# Reading a nanobody interface on TraM

The starting design was a nanobody (VHH) modelled against the probable transcriptional repressor TraM, lying across the target's helices and reaching a loop near its C terminus. All structures and binding changes here were computed from predicted interfaces, and none was measured.

Target sequence: MNDMGSSEVNDENKEKEARYSVMTKSELEALAVSAIREHRRLLWADQAVYEEWLRASDDPSISGPVLQTLQDEYVARQKRSEAQQEELSDILDALGFVPDVPFDDDN

Starting nanobody: EVQLVESGGGLVQAGGSLRLSCAASGSISNIFYIGWYRQAPGKQRVVVASISSKRFIEYSNSVKGRFTISRDNAKNTVYLQMNSLKPEDTAVYYCWLRLRGGPGYWGQGTQVTVSS

Predicted complex (target, then binder):
Amino acid sequence: MNDMGSSEVNDENKEKEARYSVMTKSELEALAVSAIREHRRLLWADQAVYEEWLRASDDPSISGPVLQTLQDEYVARQKRSEAQQEELSDILDALGFVPDVPFDDDN
Amino acid sequence: EVQLVESGGGLVQAGGSLRLSCAASGSISNIFYIGWYRQAPGKQRVVVASISSKRFIEYSNSVKGRFTISRDNAKNTVYLQMNSLKPEDTAVYYCWLRLRGGPGYWGQGTQVTVSS
Repeated sequence: MNDMGSSEVNDENKEKEARYSVMTKSELEALAVSAIREHRRLLWADQAVYEEWLRASDDPSISGPVLQTLQDEYVARQKRSEAQQEELSDILDALGFVPDVPFDDDN
Repeated sequence: EVQLVESGGGLVQAGGSLRLSCAASGSISNIFYIGWYRQAPGKQRVVVASISSKRFIEYSNSVKGRFTISRDNAKNTVYLQMNSLKPEDTAVYYCWLRLRGGPGYWGQGTQVTVSS
């Protein structure tokens, strides 16, 4: 049983290069700004879900199935966030600079 | 599990500089995100500087141009160089670090007080 492809990494790189190369600089920059904001949002969401699991794991009244559901969610979110950061890196490489996407900390 | 210890805080006059350090203990093999956060009295803890995968470095508007985040990989230590300090920078500063495939960890914080 052998169903692994032999050149899929090269094909994926070609697809990514082709996708970004047909975009205008303005389109790439808008994509980058959106990806930066998504990265920030995912960081906050991931930590919140992990901390919920952590609190639940220390609570003896929480059922095993509920605990498993929370764990599955935080693991899935970590995988999603790591993949999204990789896409952000690819977008920024194609754009050639990091756009200024301000955020405030004067709460 | 990773433990983080911040140091380098203290009292400084406005216009002065401080360098904060965040030393990680335990095994660190694959960093996803590093951030410096601060919490002023009565306020929420907010990010002021971060390093994401590869070379994506960000600063909040209030510190951009004055603060510099850096990492010494050989020492598993993250730094925050803080120049041109203002009274508004007074806060407890925390380091937060997340490994790939793992959760984030907080340090216990170091106080920075900037007198006018």

Residues are numbered sequentially along each chain, without an antibody numbering scheme. In the binder's CDR1, F32 rested against target L43, S81, E82 and Q85. In CDR2, F56 covered a mostly hydrophobic patch of target I36, H39, L88, L92 and V98, and E58 formed a salt bridge with target R40. CDR3 ran along the helices, with W96 against target Q47, R98 paired with target D46, and P103 on target Y50. The framework met the target's acidic tail.

Each mutant was compared with the baseline, meaning the best design up to that point.

## The CDR3 glycines

The first mutant combined G to H at position 101 with G to A at position 104, and it scored below the baseline. Binder G101 had hydrogen bonded to target E82 through its backbone, and the histidine also bonded to E82. Position 104, previously without a steady contact, now just grazed target Q47. These contacts did not explain the loss.

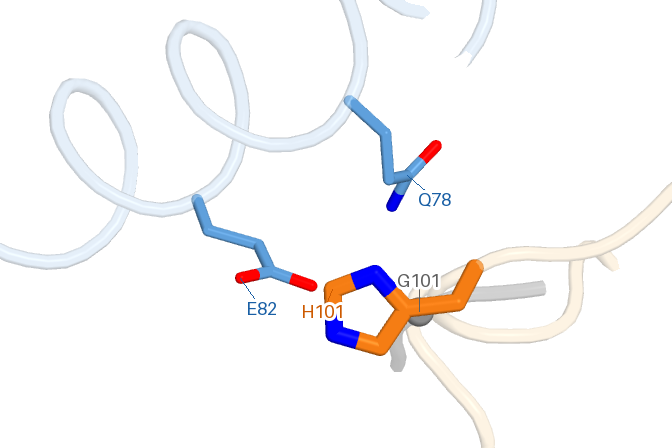
G to H at binder position 101 near target Q78 and E82, with the old side chain gray, the new one orange and target residues blue. The close-ups each come from a single predicted structure, whose polar contacts are dashed; only those that persist from model to model count as bonds in the text.

Made alone, G to A at position 104 gave a large predicted loss. The alanine lay against target Y50 and made a backbone hydrogen bond to it, but binder F32 lost its contact with target L43. Glycine can adopt backbone angles that other residues disfavor, so even a methyl group may have strained the loop. The milder loss in the preceding mutant suggested that H101 had offset some of the cost.

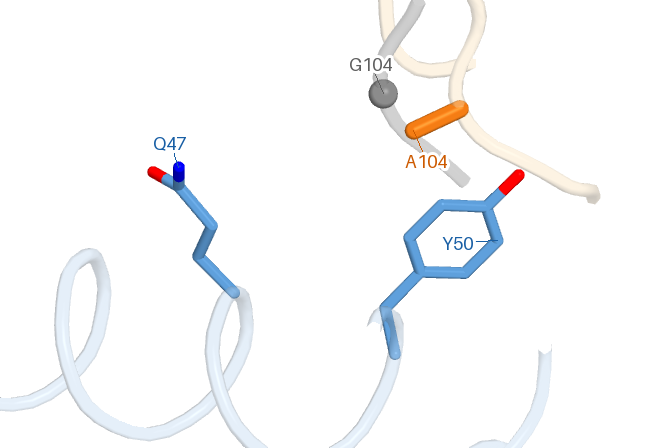
G to A at binder position 104, with target Q47 and Y50.

## CDR2 and CDR3 along the helices

E to K at position 58 was predicted to diminish binding sharply. The binder's glutamate had paired with target R40, and with lysine there the complex could not be modelled with confidence. The likely cause was that an attractive pair had become two neighboring positive charges.

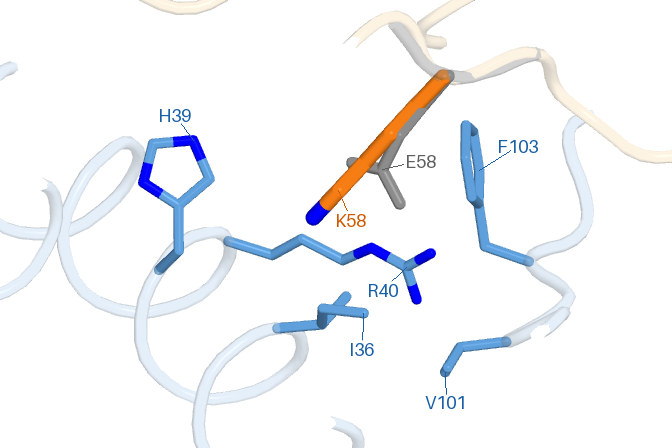
E to K at binder position 58, laid onto the earlier pose beside target I36, H39, R40 and F103.

The next mutant carried F to Y at position 56, Y to W at position 59 and W to Y at position 96, and predicted affinity increased. Binder Y56 gave up target I36, H39 and L88, kept L92 and V98, and added S89 and a hydrogen bond to D93. Position 59 only brushed target F103, before and after. Where binder W96 had leaned on target Q47, Y96 also hydrogen bonded to it and reached L43 and W44.

Tyrosine offers both a ring and a hydroxyl, which plausibly suited these partly polar surfaces, although no single edit could be credited. All three entered the baseline.

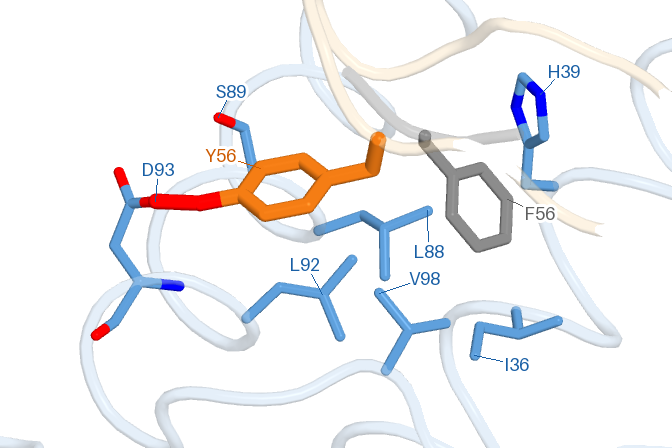
F to Y at binder position 56, among target I36, H39, L88, S89, L92, D93 and V98.

With R to L at position 98, the design scored far below the baseline. Binder R98 had lain against target D46 and formed a salt bridge with it, whereas the leucine mutant had no reliable placement. A short, nonpolar side chain cannot pair with a carboxylate, which probably accounted for the loss.

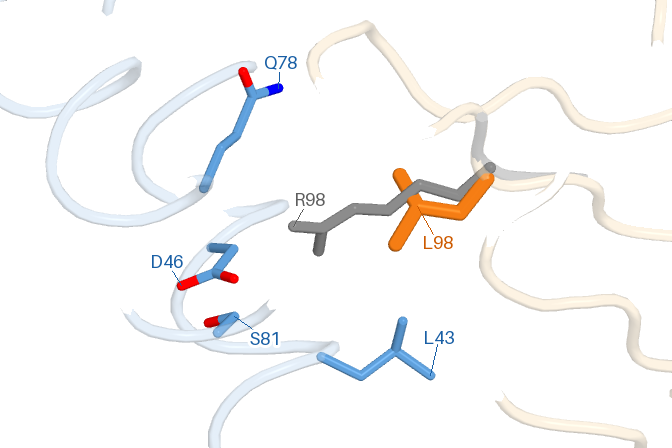
R to L at binder position 98, laid onto the earlier pose near target L43, D46, Q78 and S81.

A large predicted loss followed P to I at position 103. The isoleucine kept the proline's contact with target Y50 and added Y74. Elsewhere, however, binder F32 lost target H39 and its backbone bond to Q85, and binder Y96 lost its bond to target Q47. Proline's rigid ring may have held CDR3 in a shape that supported those contacts.

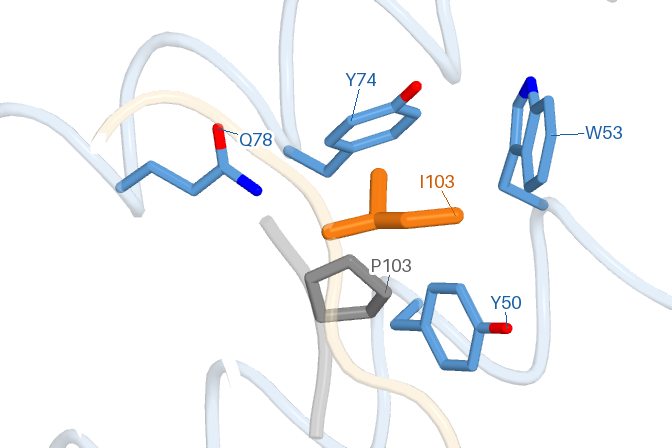
P to I at binder position 103, with target Y50, W53, Y74 and Q78.

Together, W to Y at position 59 and R to K at position 100 were predicted to boost binding. The restored binder Y59 still only skimmed target F103. Binder R100 had formed salt bridges with target E82 and E86, while K100 simply rested against E82. The contacts offered no clear reason for the gain, and either edit could have produced it. Both were carried forward.

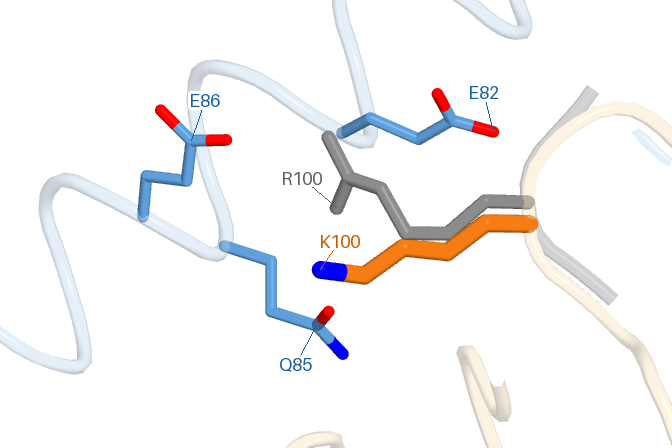
R to K at binder position 100, beside target E82, Q85 and E86.

Predicted affinity decreased steeply with S to N at position 53, E to L at position 58 and P to V at position 103. In the baseline, these binder residues had met target Q85, R40 and Y50, respectively. The mutant's pose was too uncertain to interpret. Replacing E58 or P103 had each been costly alone, so both edits were plausible causes.

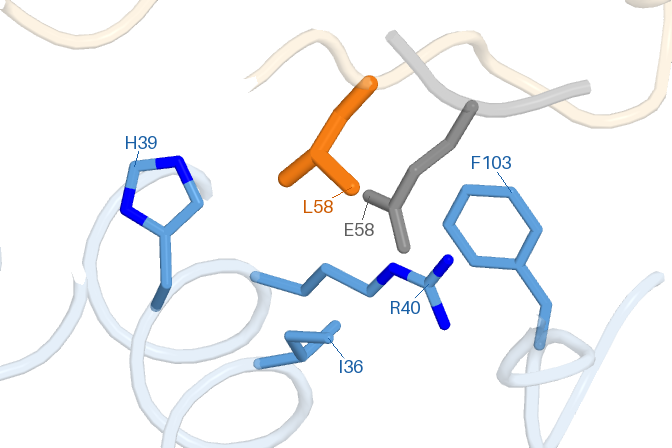
E to L at binder position 58, with target I36, H39, R40 and F103.

Y to L at position 56 brought a predicted gain and was kept in the baseline. By this stage binder Y56 lay against target L92 and V98, and its earlier bond to D93 was no longer seen. The leucine settled against target I36 instead. Nearby, binder S52 gained a backbone bond to target Q85 as S53 lost touch with it. A smaller aliphatic side chain may have fitted this hydrophobic patch more comfortably than tyrosine.

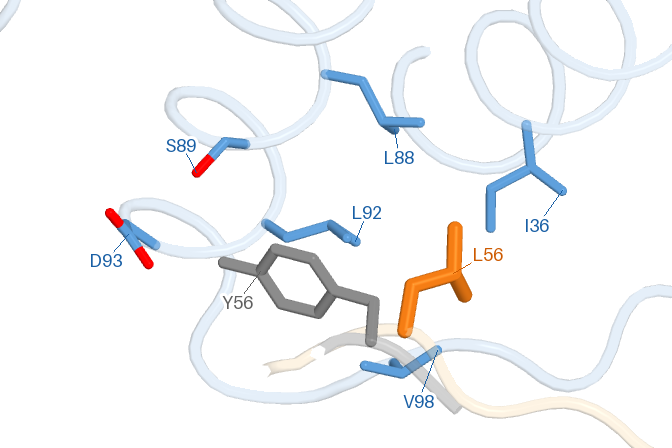
Y to L at binder position 56, among target I36, L88, L92 and V98.

After G to Y at position 102, predicted affinity was essentially unchanged. Both residues hydrogen bonded to target Q78 through the backbone, and the ring found no steady partner. The position evidently had room for a tyrosine but drew no benefit from it, and the baseline retained glycine.

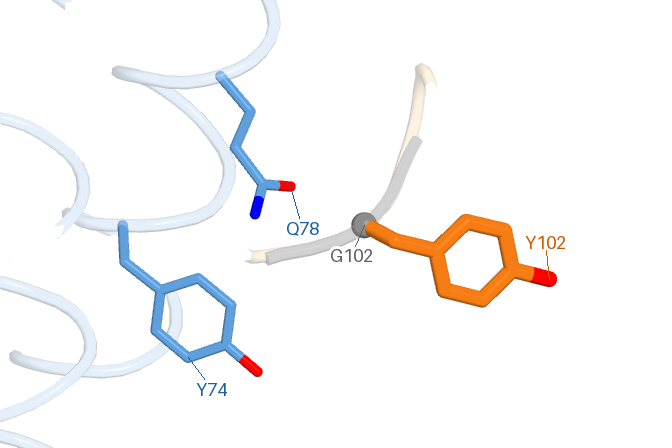
G to Y at binder position 102, with target Y74 and Q78.

## The surface around target H39, L43 and Q85

The mutant with S to L at position 52 scored below the baseline. Binder S52 had nestled against target H39 and hydrogen bonded to it, while its backbone bonded to Q85. The leucine lay against target Q85 and L88 instead. The whole binder shifted, and its F32 left target H39, L43 and S81. This spot seemed to need a small polar side chain, with extra bulk displacing the neighboring contacts.

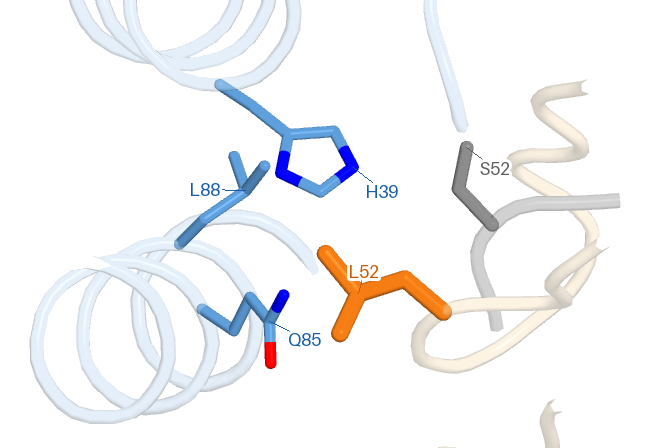
S to L at binder position 52, with target H39, Q85 and L88.

Combining Y to W at position 33, Y to N at position 59 and P to E at position 103 produced a large predicted loss. Binder Y33 had rested on target L43, Y59 had been marginal, and P103 now spanned target Y50 and Y74. No dependable pose emerged. Putting a charge against those aromatic rings in place of proline was one possible cause, but the edits were not separated.

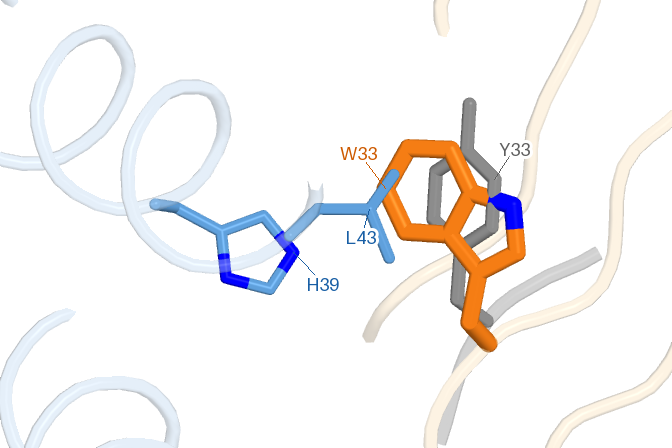
Y to W at binder position 33, near target H39 and L43.

E to L at position 58 with Y to N at position 96 scored far below the baseline, and the model could not place the binder confidently. Leucine could not reproduce the salt bridge to target R40. Asparagine lacked the ring and reach with which binder Y96 had met target W44 and Q47. Either change might have been enough.

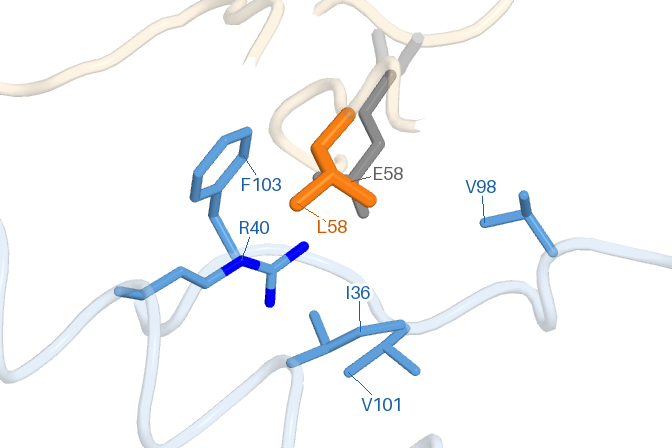
E to L at binder position 58, with target I36, R40, V98, V101 and F103.

Three edits, F to K at position 32, L to F at position 56 and G to R at position 102, were predicted to diminish binding greatly. Binder F32 had spanned target H39, L43, S81, E82 and Q85, whereas K32 made only a salt bridge to E86. Binder F56 regained its broad starting patch, but R102 lost the backbone bond to target Q78, and the pose moved. The new charge pair and wider hydrophobic contact apparently could not repay what was lost.

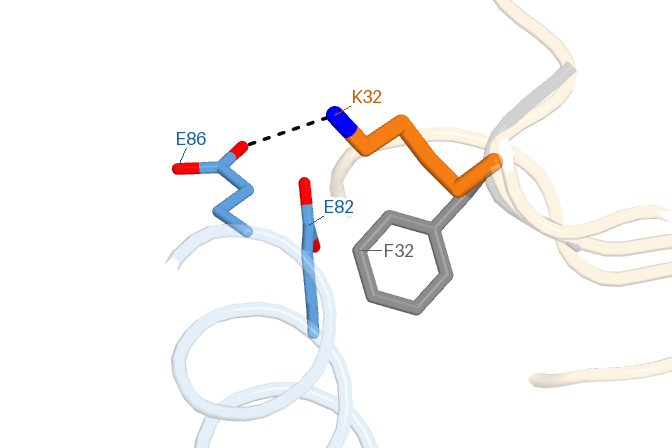
F to K at binder position 32, with the old binder laid onto the new pose near target E82 and E86.

Predicted affinity decreased markedly with F to N at position 32 and P to F at position 103. Binder N32 kept the backbone bond to target Q85 and hydrogen bonded to E82, but the ring's broad packing was gone. Binder F103 touched target Y74 and left Y50. Binder L56 and Y96 also lost hold of target I36 and W44, respectively, suggesting a disturbance well beyond the edited sites.

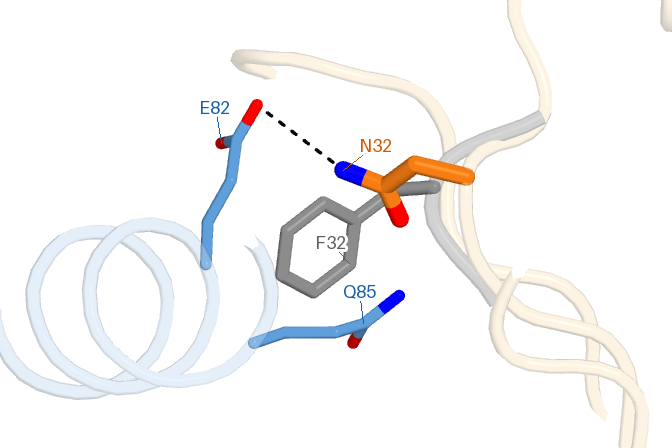
F to N at binder position 32, with the old binder laid onto the new pose near target E82 and Q85.

For F to N at position 32, S to W at position 52 and G to R at position 102, the predicted loss was large. The binding pose could not be established with confidence. The edits removed the ring that had lain between the target's helices and put a bulky group where serine had bonded to target H39. Both were plausible causes, and the share due to binder R102 was unknown.

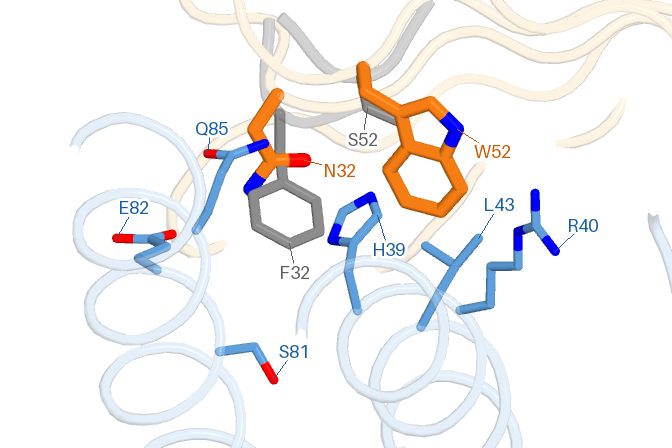
S to W at binder position 52 and F to N at position 32, laid onto the earlier pose near target H39, R40, L43, S81, E82 and Q85.

The mutant with L to P at position 56, Y to G at position 96 and K to R at position 100 scored far below the baseline. The original side chains had met target I36, W44 and Q47, and E82, but the new complex was too uncertain to read. Glycine left nothing to replace the tyrosine ring, and proline may have distorted CDR2. Arginine at binder position 100 had been compatible with earlier poses, making it a less likely cause.

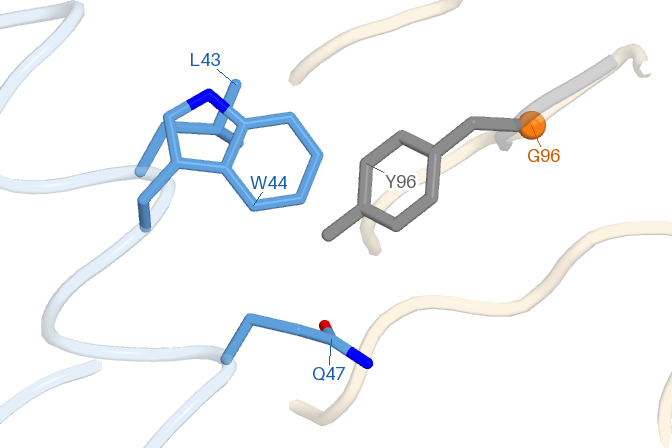
Y to G at binder position 96, laid onto the earlier pose near target L43, W44 and Q47.

## What TraM asks of a binder

The best design overall was the baseline established by Y to L at position 56. It scored far above the start and had a confidently predicted interface. Its net edits were F to L at position 56, W to Y at position 96 and R to K at position 100.

Final nanobody: EVQLVESGGGLVQAGGSLRLSCAASGSISNIFYIGWYRQAPGKQRVVVASISSKRLIEYSNSVKGRFTISRDNAKNTVYLQMNSLKPEDTAVYYCYLRLKGGPGYWGQGTQVTVSS

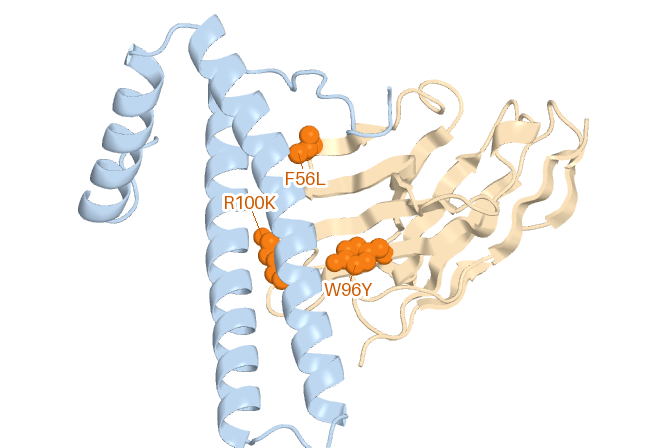
The final complex, with the target pale blue, the binder pale orange and the side chains that differ from the start as orange spheres.

The predictions favored complementary charges at two binder positions: acidic E58 opposite target R40, and basic R98 opposite target D46. They also favored small, polar S52 beside target H39, and leucine over tyrosine at binder position 56, near target I36. In CDR3, they favored P103 against target Y50 and Y74, followed by glycine at 104.

The preferred design had an aromatic F32 across target H39, L43 and Q85, a Y96 that packed against target W44 and bonded to Q47, and K100 beside target E82. The evidence for these three came only from combined edits. Binder position 102, which bonded through its backbone, tolerated tyrosine.

The predictions argued against removing either charge pair, adding bulk at binder position 52, or altering the proline and glycine at 103 and 104. On this target, a new local contact was often outweighed, apparently by what the edit disturbed elsewhere.